User: What surface does this minibinder cover on the arginine repressor from Eubacteriales?

Target: MSKQRRQQALLELISEYEIDTQEELTRRLQALGFETTQATVSRDIRELKLEKVSYGSGKHRYAASLEPDTGTHASYQHVMASCILSIEAAQNIIVVKTVSGMAMAVGAAIDNLSVEGIMGCIAGDDTLFLAIKDGQQAEHIIGEIKKCC

Starting binder: SGEELEFVARIVSYGIEQMRRAAERGDEDRFYELWIPYMRFLLKLPPELREEQKRRLRRALREGQRELRRLAAQ

In silico complex, binder last:
């Protein structure tokens, strides 16, 4: 209950400010009215998979980062990598696991790629099934999707 | 590119609609289960892809919180 609100506020703070210590993050959450401690904030950082990253001039801040120091580029590969947890074929079905709540959005994104051989898809909360015409094309189709990951 | 921006915008639009529906039915747990991963997703993107969508997601947060508070006052 208040954990989700605290984590939402934490993400908002790091999205708007360059915060580089857990102590400062804790103080800002307390100023917003959350009864929290640095130990709790440390767990939140771990659960949200946040890290301190370099952003130039020897400065650091908390961010959600896929890879340390990789140089992020604006590409479909980066977008898809942020949402997709795994892609596997089972005969004529490709199973895509996603971040919770994102399966329909990922399905829309894959549909926008217009990959030949996909007959359709069904999306749940965190799982997308792609029906494909020819099971022997599954690895090729996965390859096409992964080009955007 | 414009294709990547449109792509990200479609992802965020689907998420915002699901968040809105959760808030309208008073489902606070589901609302944050959606919002938190979408914000994490945006924070992984370079600024040119994320900044407009981040603003959209923050607006959805404020609107959803208002609706949840309104329903809780019943």
């Amino acid at each position: 209950m208040s954990k989700q609100r605290r984590q939402q506020a934490l993400l908002e703070l790091i999205s708007e400010y360059e915060i580089d210590t857990q102590e400062e993050l804790t103080r800002r959450l307390q100023a917003l009215g959350f009864e929290t401690t640095q130990a709790t904030v440390s767990r939140d950082i771990r659960e949200l998979k946040l890290e301190k990253v370099s952003y130039g001039s020897g400065k650091h801040r908390y961010a959600a980062s896929l890879e340390p120091d990789t140089g992020t580029h604006a590409s479909y590969q980066h977008v898809m990598a942020s949402c997709i947890l795994s892609i596997e074929a089972a005969q004529n079905i490709i199973v895509v696991k996603t971040v919770s709540g994102m399966a329909m959005a990922v399905g829309a994104a894959i549909d926008n790629l217009s990959v030949e051989g996909i007959m359709g898809c069904i999306a749940g909360d965190d799982t997308l099934f792609l029906a494909i015409k020819d099971g022997q094309q599954a690895e090729h189709i996965i390859g096409e999707i992964k080009k955007c990951c | 590119s414009g294709e990547e921006l449109e792509f990200v915008a479609r992802i965020v639009s689907y998420g915002i609609e699901q968040m809105r529906r959760a808030a309208e039915r008073g489902d606070e747990d589901r609302f944050y289960e959606l919002w938190i991963p979408y914000m994490r997703f945006l924070l992984k993107l370079p600024p040119e892809l994320r900044e407009e969508q981040k603003r959209r997601l923050r607006r959805a947060l404020r609107e959803g919180q208002r609706e949840l508070r309104r329903l809780a006052a019943q």

Advisor: It covers the target's first helix, including Gln4, Arg5, Gln8 and Leu11, and a largely hydrophobic patch around Tyr76, Val79, Met102 and Ala105. The binder's second helix spans both, flanked by its first and third. All structures and outcomes here are computed, with nothing measured experimentally.

User: The first step is Leu43Phe + Leu49Val. Binder Leu43 touches target Ile14 and Ser15, while Leu49 has no steady contact. What happens?

Advisor: Predicted affinity decreases, so the start remains the running best. Phe43 adds target Leu11 and Ala64, but binder Lys44 loses Ala64. The ring may crowd its neighbour, though either substitution could be responsible.

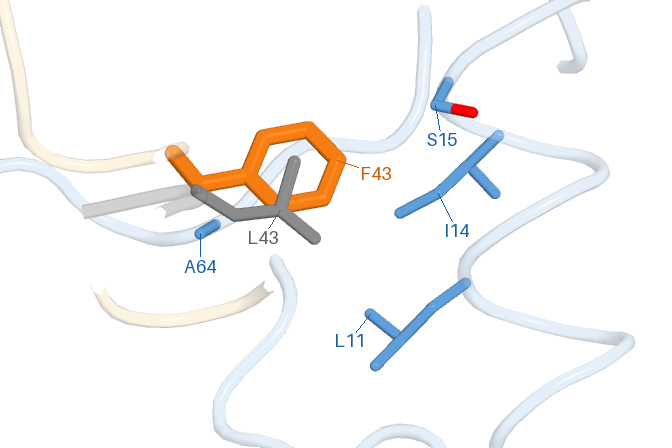
Leu43Phe beside target Leu11, Ile14, Ser15 and Ala64, with the old side chain gray, the new orange and target residues blue. The close-ups each come from a single predicted structure, whose polar contacts are dashed; a bond that most other predictions lack is treated as absent in the text.

User: What about Glu28Asn + Asp29Ala? Glu28 forms a salt bridge with target Arg5, and Asp29 a backbone hydrogen bond with target Gln4.

Advisor: The variant is far less likely to bind, by the model, and has no reliable placement. Removing two negative charges near target Arg5 plausibly costs attraction.

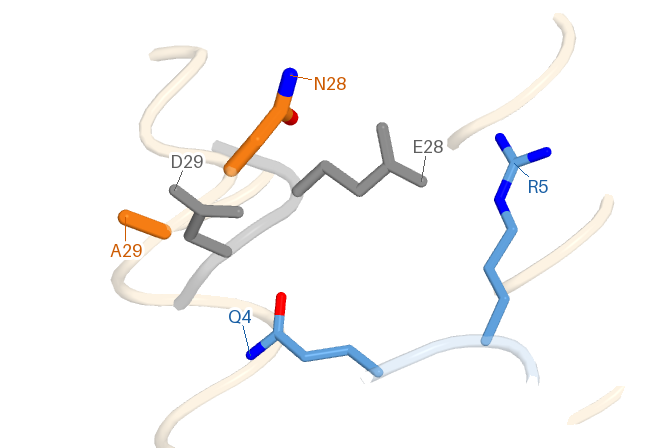
Glu28Asn + Asp29Ala, overlaid on the earlier pose, near target Gln4 and Arg5.

User: And Tyr32Asp? The tyrosine lies against target Gln4, Arg5 and Gln8.

Advisor: It underperforms in silico, with an uncertain pose. Aspartate could complement the arginine's charge, but probably cannot replace the ring's broad packing surface.

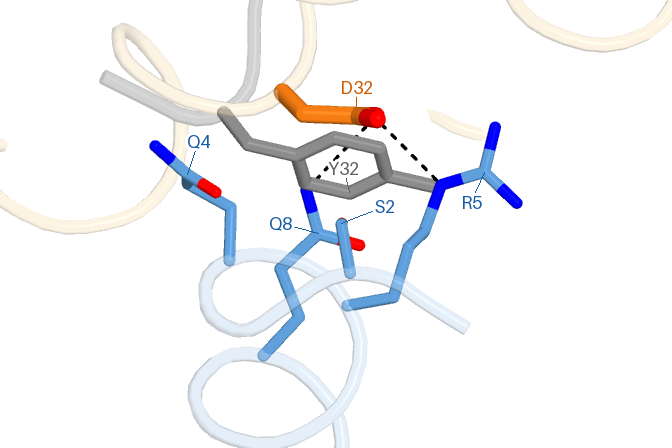
Tyr32Asp near target Gln4, Arg5 and Gln8.

User: In Glu51Arg + Leu61Phe, Glu51 has no regular target partner, and Leu61 rests on target Gln8 and Glu12. How does it fare?

Advisor: The pair is expected to reduce affinity sharply. No dependable pose emerges, so contacts cannot explain why.

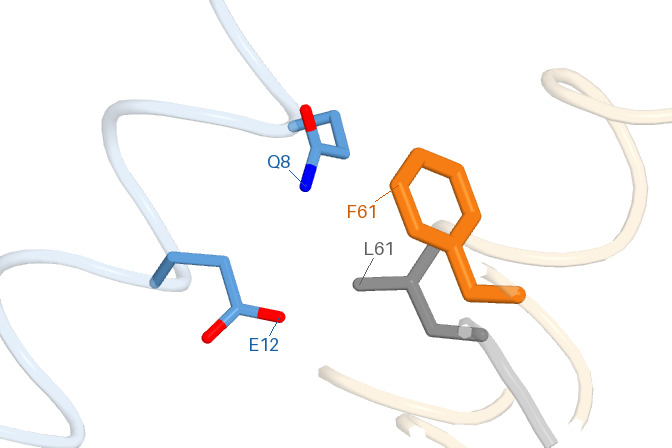
Leu61Phe near target Gln8 and Glu12.

User: What does Lys44Arg do, given that the lysine touches target Ala64?

Advisor: Predicted affinity is about unchanged, and lysine stays. Arginine keeps Ala64 and adds target Ser82, apparently without benefit.

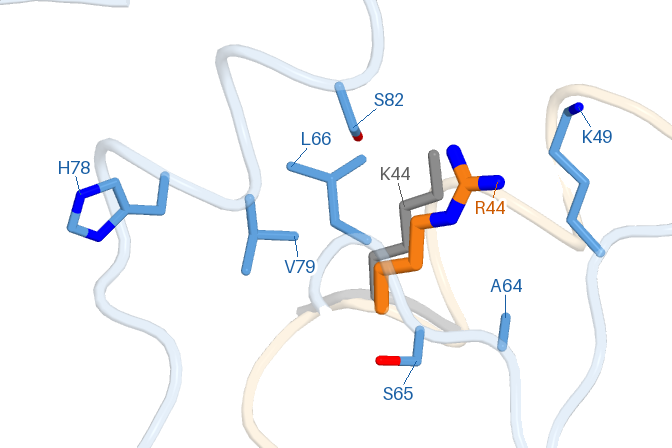
Lys44Arg amid target Ala64, Leu66, Val79 and Ser82.

User: How about Arg30Phe + Leu45Phe? Arg30 pairs with target Asp125, and Leu45, in a loop, touches target Val79.

Advisor: This is predicted to diminish binding, and the placement becomes unclear. Losing the salt bridge or enlarging the loop residue could each contribute.

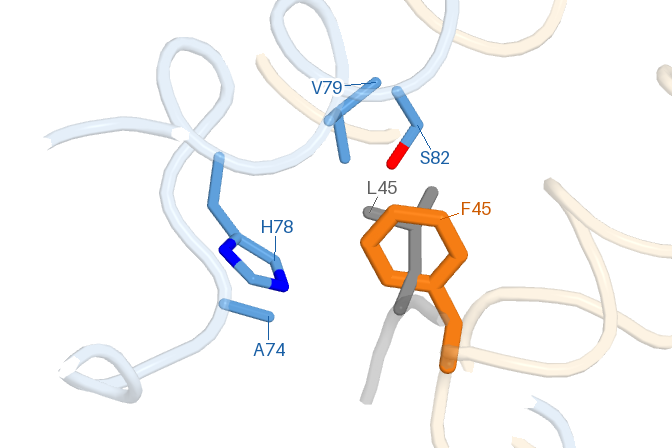
Leu45Phe near target Ala74, His78, Val79 and Ser82.

User: And Tyr38Val + Pro46His? Tyr38 hydrogen-bonds to the target's Gly101 backbone and touches its Met102. Loop residue Pro46 grazes target His73 and Ala74.

Advisor: Predicted affinity decreases greatly, with no trustworthy pose. Valine lacks tyrosine's reach and hydroxyl, while histidine may reshape the loop; their effects are not separated.

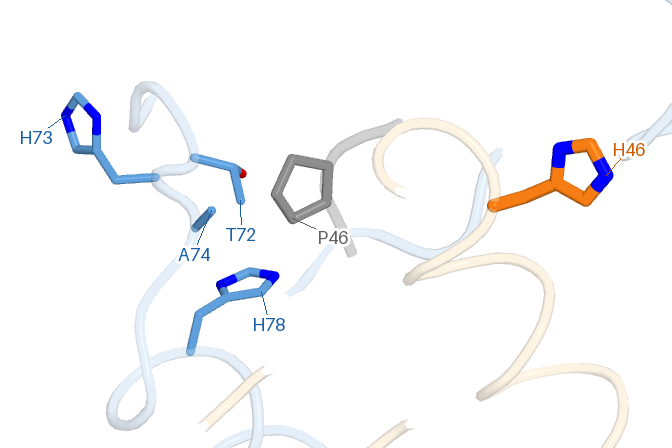
Pro46His, overlaid on the earlier pose, near target His73 and Ala74.

User: In Tyr14Met + Leu49Ile, neither original residue steadily contacts the target. What follows?

Advisor: It far outperforms the start in silico and becomes the running best. Met14, on the first helix, reaches target Met104 and Ala108, and binder Pro37 gains target Met102. Flexible methionine may fit this hydrophobic patch better than a rigid ring. Ile49 makes no lasting target contact but could contribute indirectly.

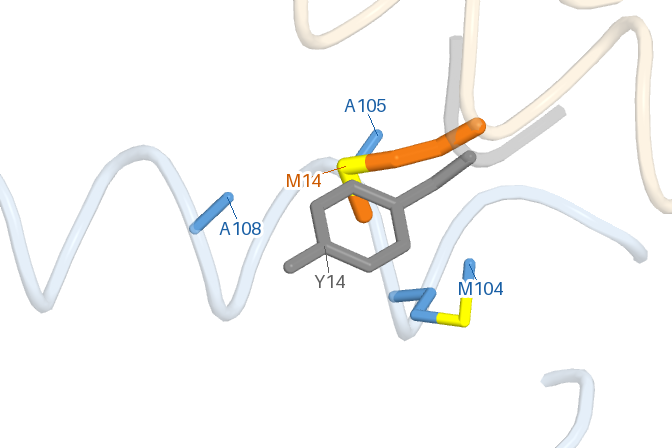
Tyr14Met beside target Met104, Ala105 and Ala108.

User: From there, what about Tyr32Ser, replacing the ring against target Gln4, Arg5 and Gln8?

Advisor: Binding is much less likely, by the model. Serine touches Gln4 and hydrogen-bonds to Gln8, but loses Arg5. As with aspartate, a small polar group seems a poor replacement for aromatic packing.

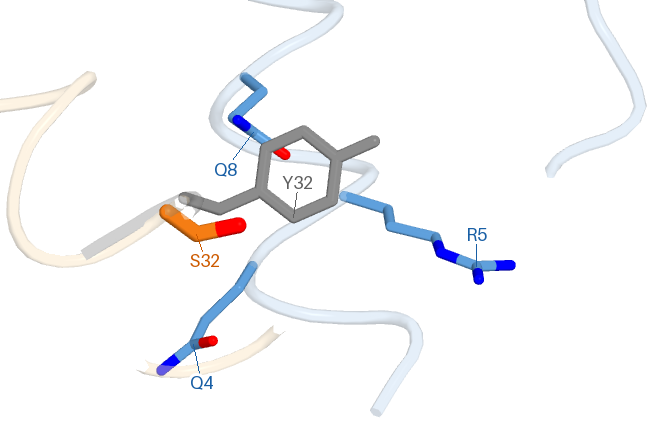
Tyr32Ser beside target Gln4, Arg5 and Gln8.

User: And Ile36Val + Leu43Pro? Ile36 sits against target Gln4, Gln7, Gln8 and Leu11, and Leu43 now meets target Ser15 and Ala64.

Advisor: It underperforms badly in silico and cannot be placed reliably. Proline may disrupt the second helix, and valine offers less packing surface.

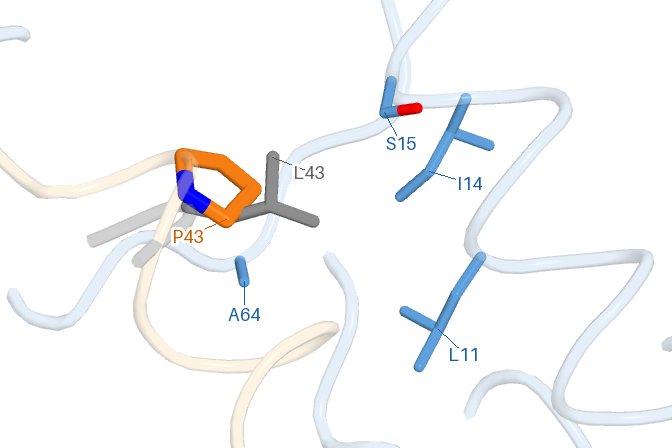
Leu43Pro, overlaid on the earlier pose, near target Leu11, Ile14, Ser15 and Ala64.

User: What about Arg30Lys, at the salt bridge to target Asp125?

Advisor: Expected affinity holds roughly level, and arginine stays. Lysine makes the same bridge, suggesting that either positive side chain serves.

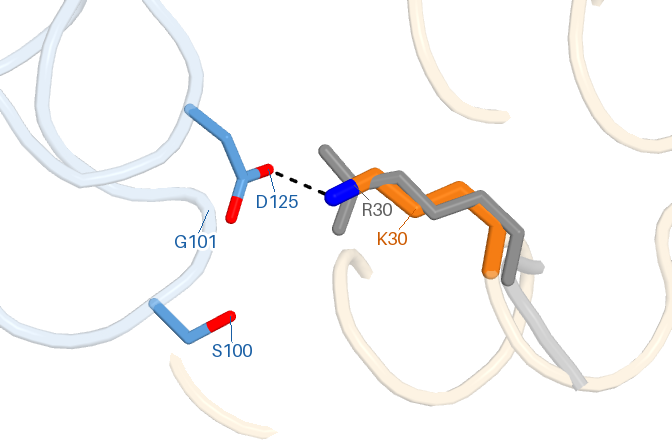
Arg30Lys near target Ser100, Gly101 and Asp125.

User: Pro46 now rests on target His73. What does Pro46Tyr do?

Advisor: It is predicted to diminish binding greatly, leaving the pose unresolved. Proline's restricted backbone may hold the turn between the binder's second and third helices.

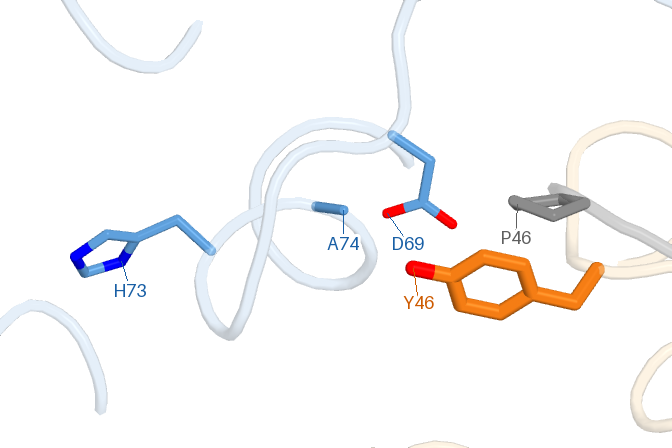
Pro46Tyr near target Asp69, His73 and Ala74.

User: And Pro37Phe + Pro47Gln? Pro37 touches target Met102, while Pro47 only brushes target His73.

Advisor: Predicted affinity falls steeply. Phe37 keeps Met102 and adds target Ser82, Cys83 and Val99, while Gln47 has no steady partner. The added contacts do not explain the loss; replacing either proline might alter helix geometry.

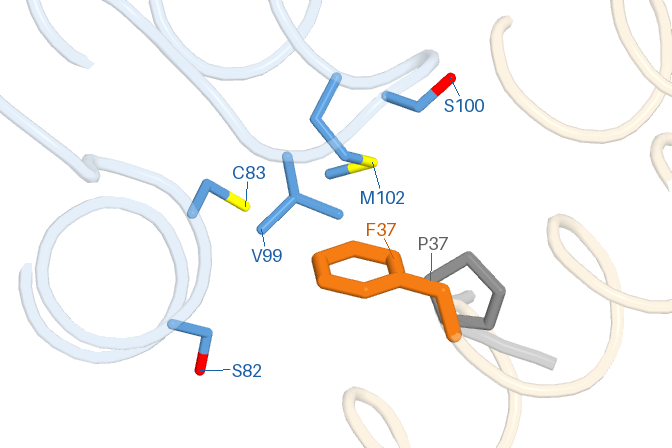
Pro37Phe amid target Ser82, Cys83, Val99 and Met102.

User: How does Pro46Phe fare at the contact with target His73?

Advisor: It is expected to reduce affinity substantially. Phenylalanine still touches His73, so the cause may again be loop shape.

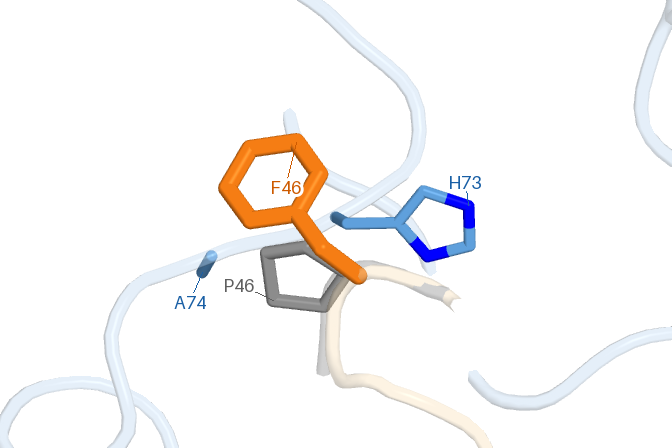
Pro46Phe beside target His73 and Ala74.

User: What about Trp35Phe? The tryptophan lies against target Gln8 and Leu11.

Advisor: Predicted affinity increases, making this the running best. Phe35 retains only Gln8, but binder Lys54 and Arg58 gain salt bridges to target Glu16 and Glu12, respectively, and binder Tyr38 hydrogen-bonds to the target's Gly101 backbone. The smaller ring may let the helices settle more favorably.

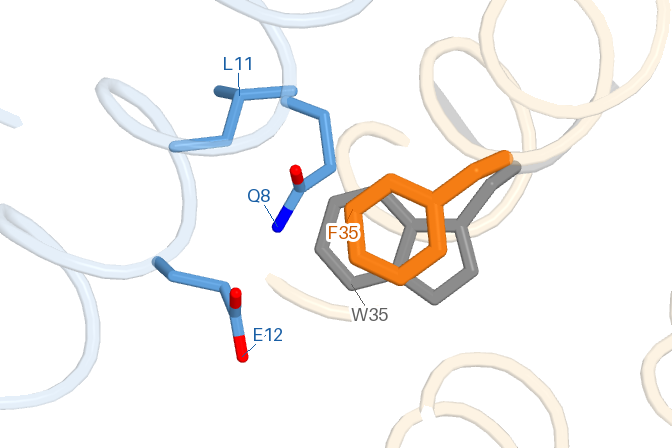
Trp35Phe near target Gln8, Leu11 and Glu12.

User: And Lys44Met + Ile49Leu? Lys44 now touches target Ala64, Leu66 and Val79, with a hydrogen bond to target Ser82 and a backbone one to target His73. Ile49 has no stable contact.

Advisor: The pair is predicted to boost binding, and both substitutions carry forward. Met44 keeps the packing without those hydrogen bonds, perhaps because an uncharged chain suits these nonpolar neighbours. The restored Leu49 has no steady target partner, and its share is unknown.

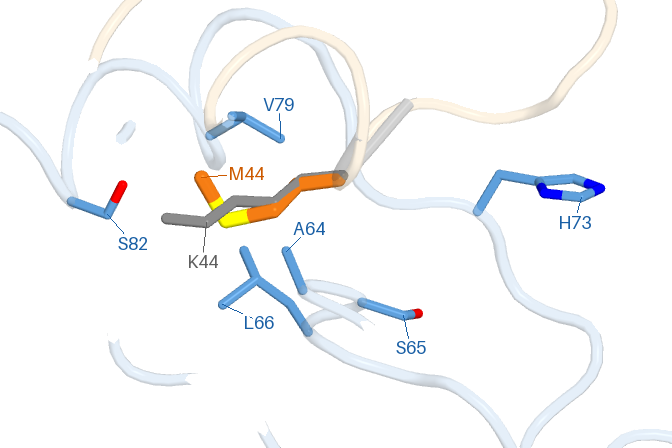
Lys44Met amid target Ala64, Leu66, His73, Val79 and Ser82.

User: What about Leu34Tyr + Pro46His? Leu34 skims target Gly101, and Pro46 still meets target His73.

Advisor: This underperforms the running best in silico. Tyr34 contacts Gly101 and hydrogen-bonds to target Asp125, and His46 keeps His73. However, binder Met14, Gln18 and Pro37 lose contacts with target Ala105, Gly101 and Val99, respectively, suggesting a shift that either substitution could cause.

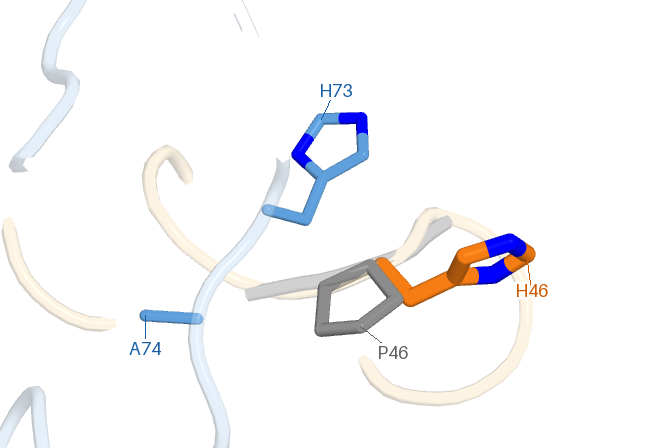
Pro46His beside target His73 and Ala74.

User: And Pro37Tyr, where the proline now sits on target Val99 and Met102?

Advisor: The variant is less likely to bind, by the model. Tyrosine keeps both and adds target Ser100, but binder Met14 loses target Ala105, and binder Asp29 its hydrogen bond to target Ser2. A bulky ring here may disturb the wider fit.

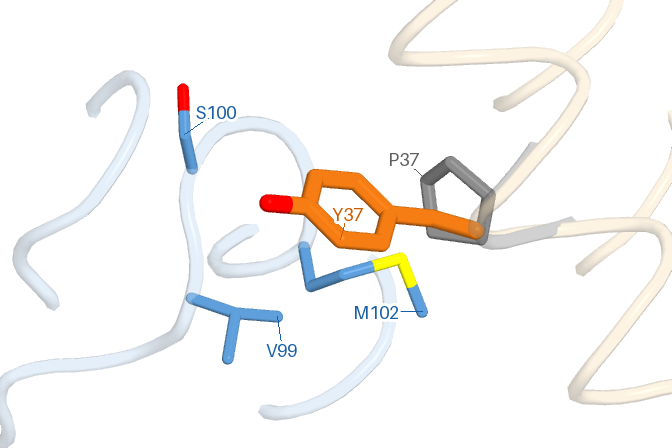
Pro37Tyr beside target Val99, Ser100 and Met102.

User: Which design is best overall?

Advisor: The one carrying Tyr14Met + Trp35Phe + Lys44Met, with position 49 back to leucine. It far outperforms the start in silico, and its interface is confidently predicted.

Final binder: SGEELEFVARIVSMGIEQMRRAAERGDEDRFYELFIPYMRFLLMLPPELREEQKRRLRRALREGQRELRRLAAQ

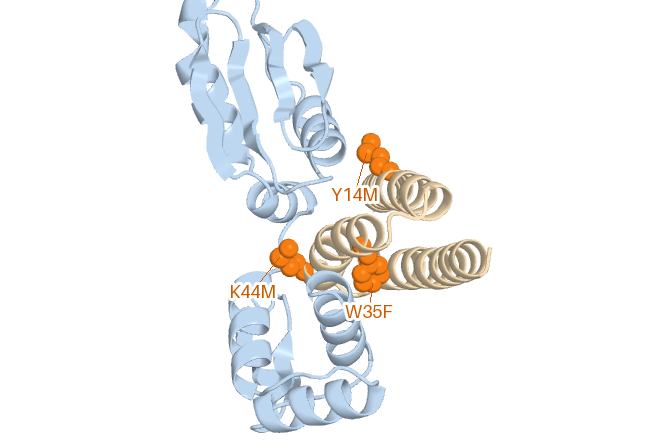
The final complex, with the target pale blue, the binder pale orange and side chains that differ from the start as orange spheres.

User: What does this target want from a binder?

Advisor: The predictions favor a second helix that packs broadly: aromatic Tyr32 against target Gln4, Arg5 and Gln8, phenylalanine over tryptophan at 35, and aliphatic Ile36 and Leu43 along the target's first helix. They also favor flexible, nonpolar methionines at 14, facing target Met104 and Ala105, and at 44, facing target Ala64, Leu66 and Val79. The best design keeps Glu28 opposite target Arg5, a positive residue at 30 opposite target Asp125, and Tyr38 bonded to the target's Gly101 backbone. The preferences at 14, 28, 36, 38, 43 and 44 rest on paired substitutions, so they are less certain.

The predictions disfavor small polar residues at 32, aromatic rings at 37, replacing Pro46 with bulky rings and, probably, proline at 43. Extra contacts alone do not ensure higher predicted affinity.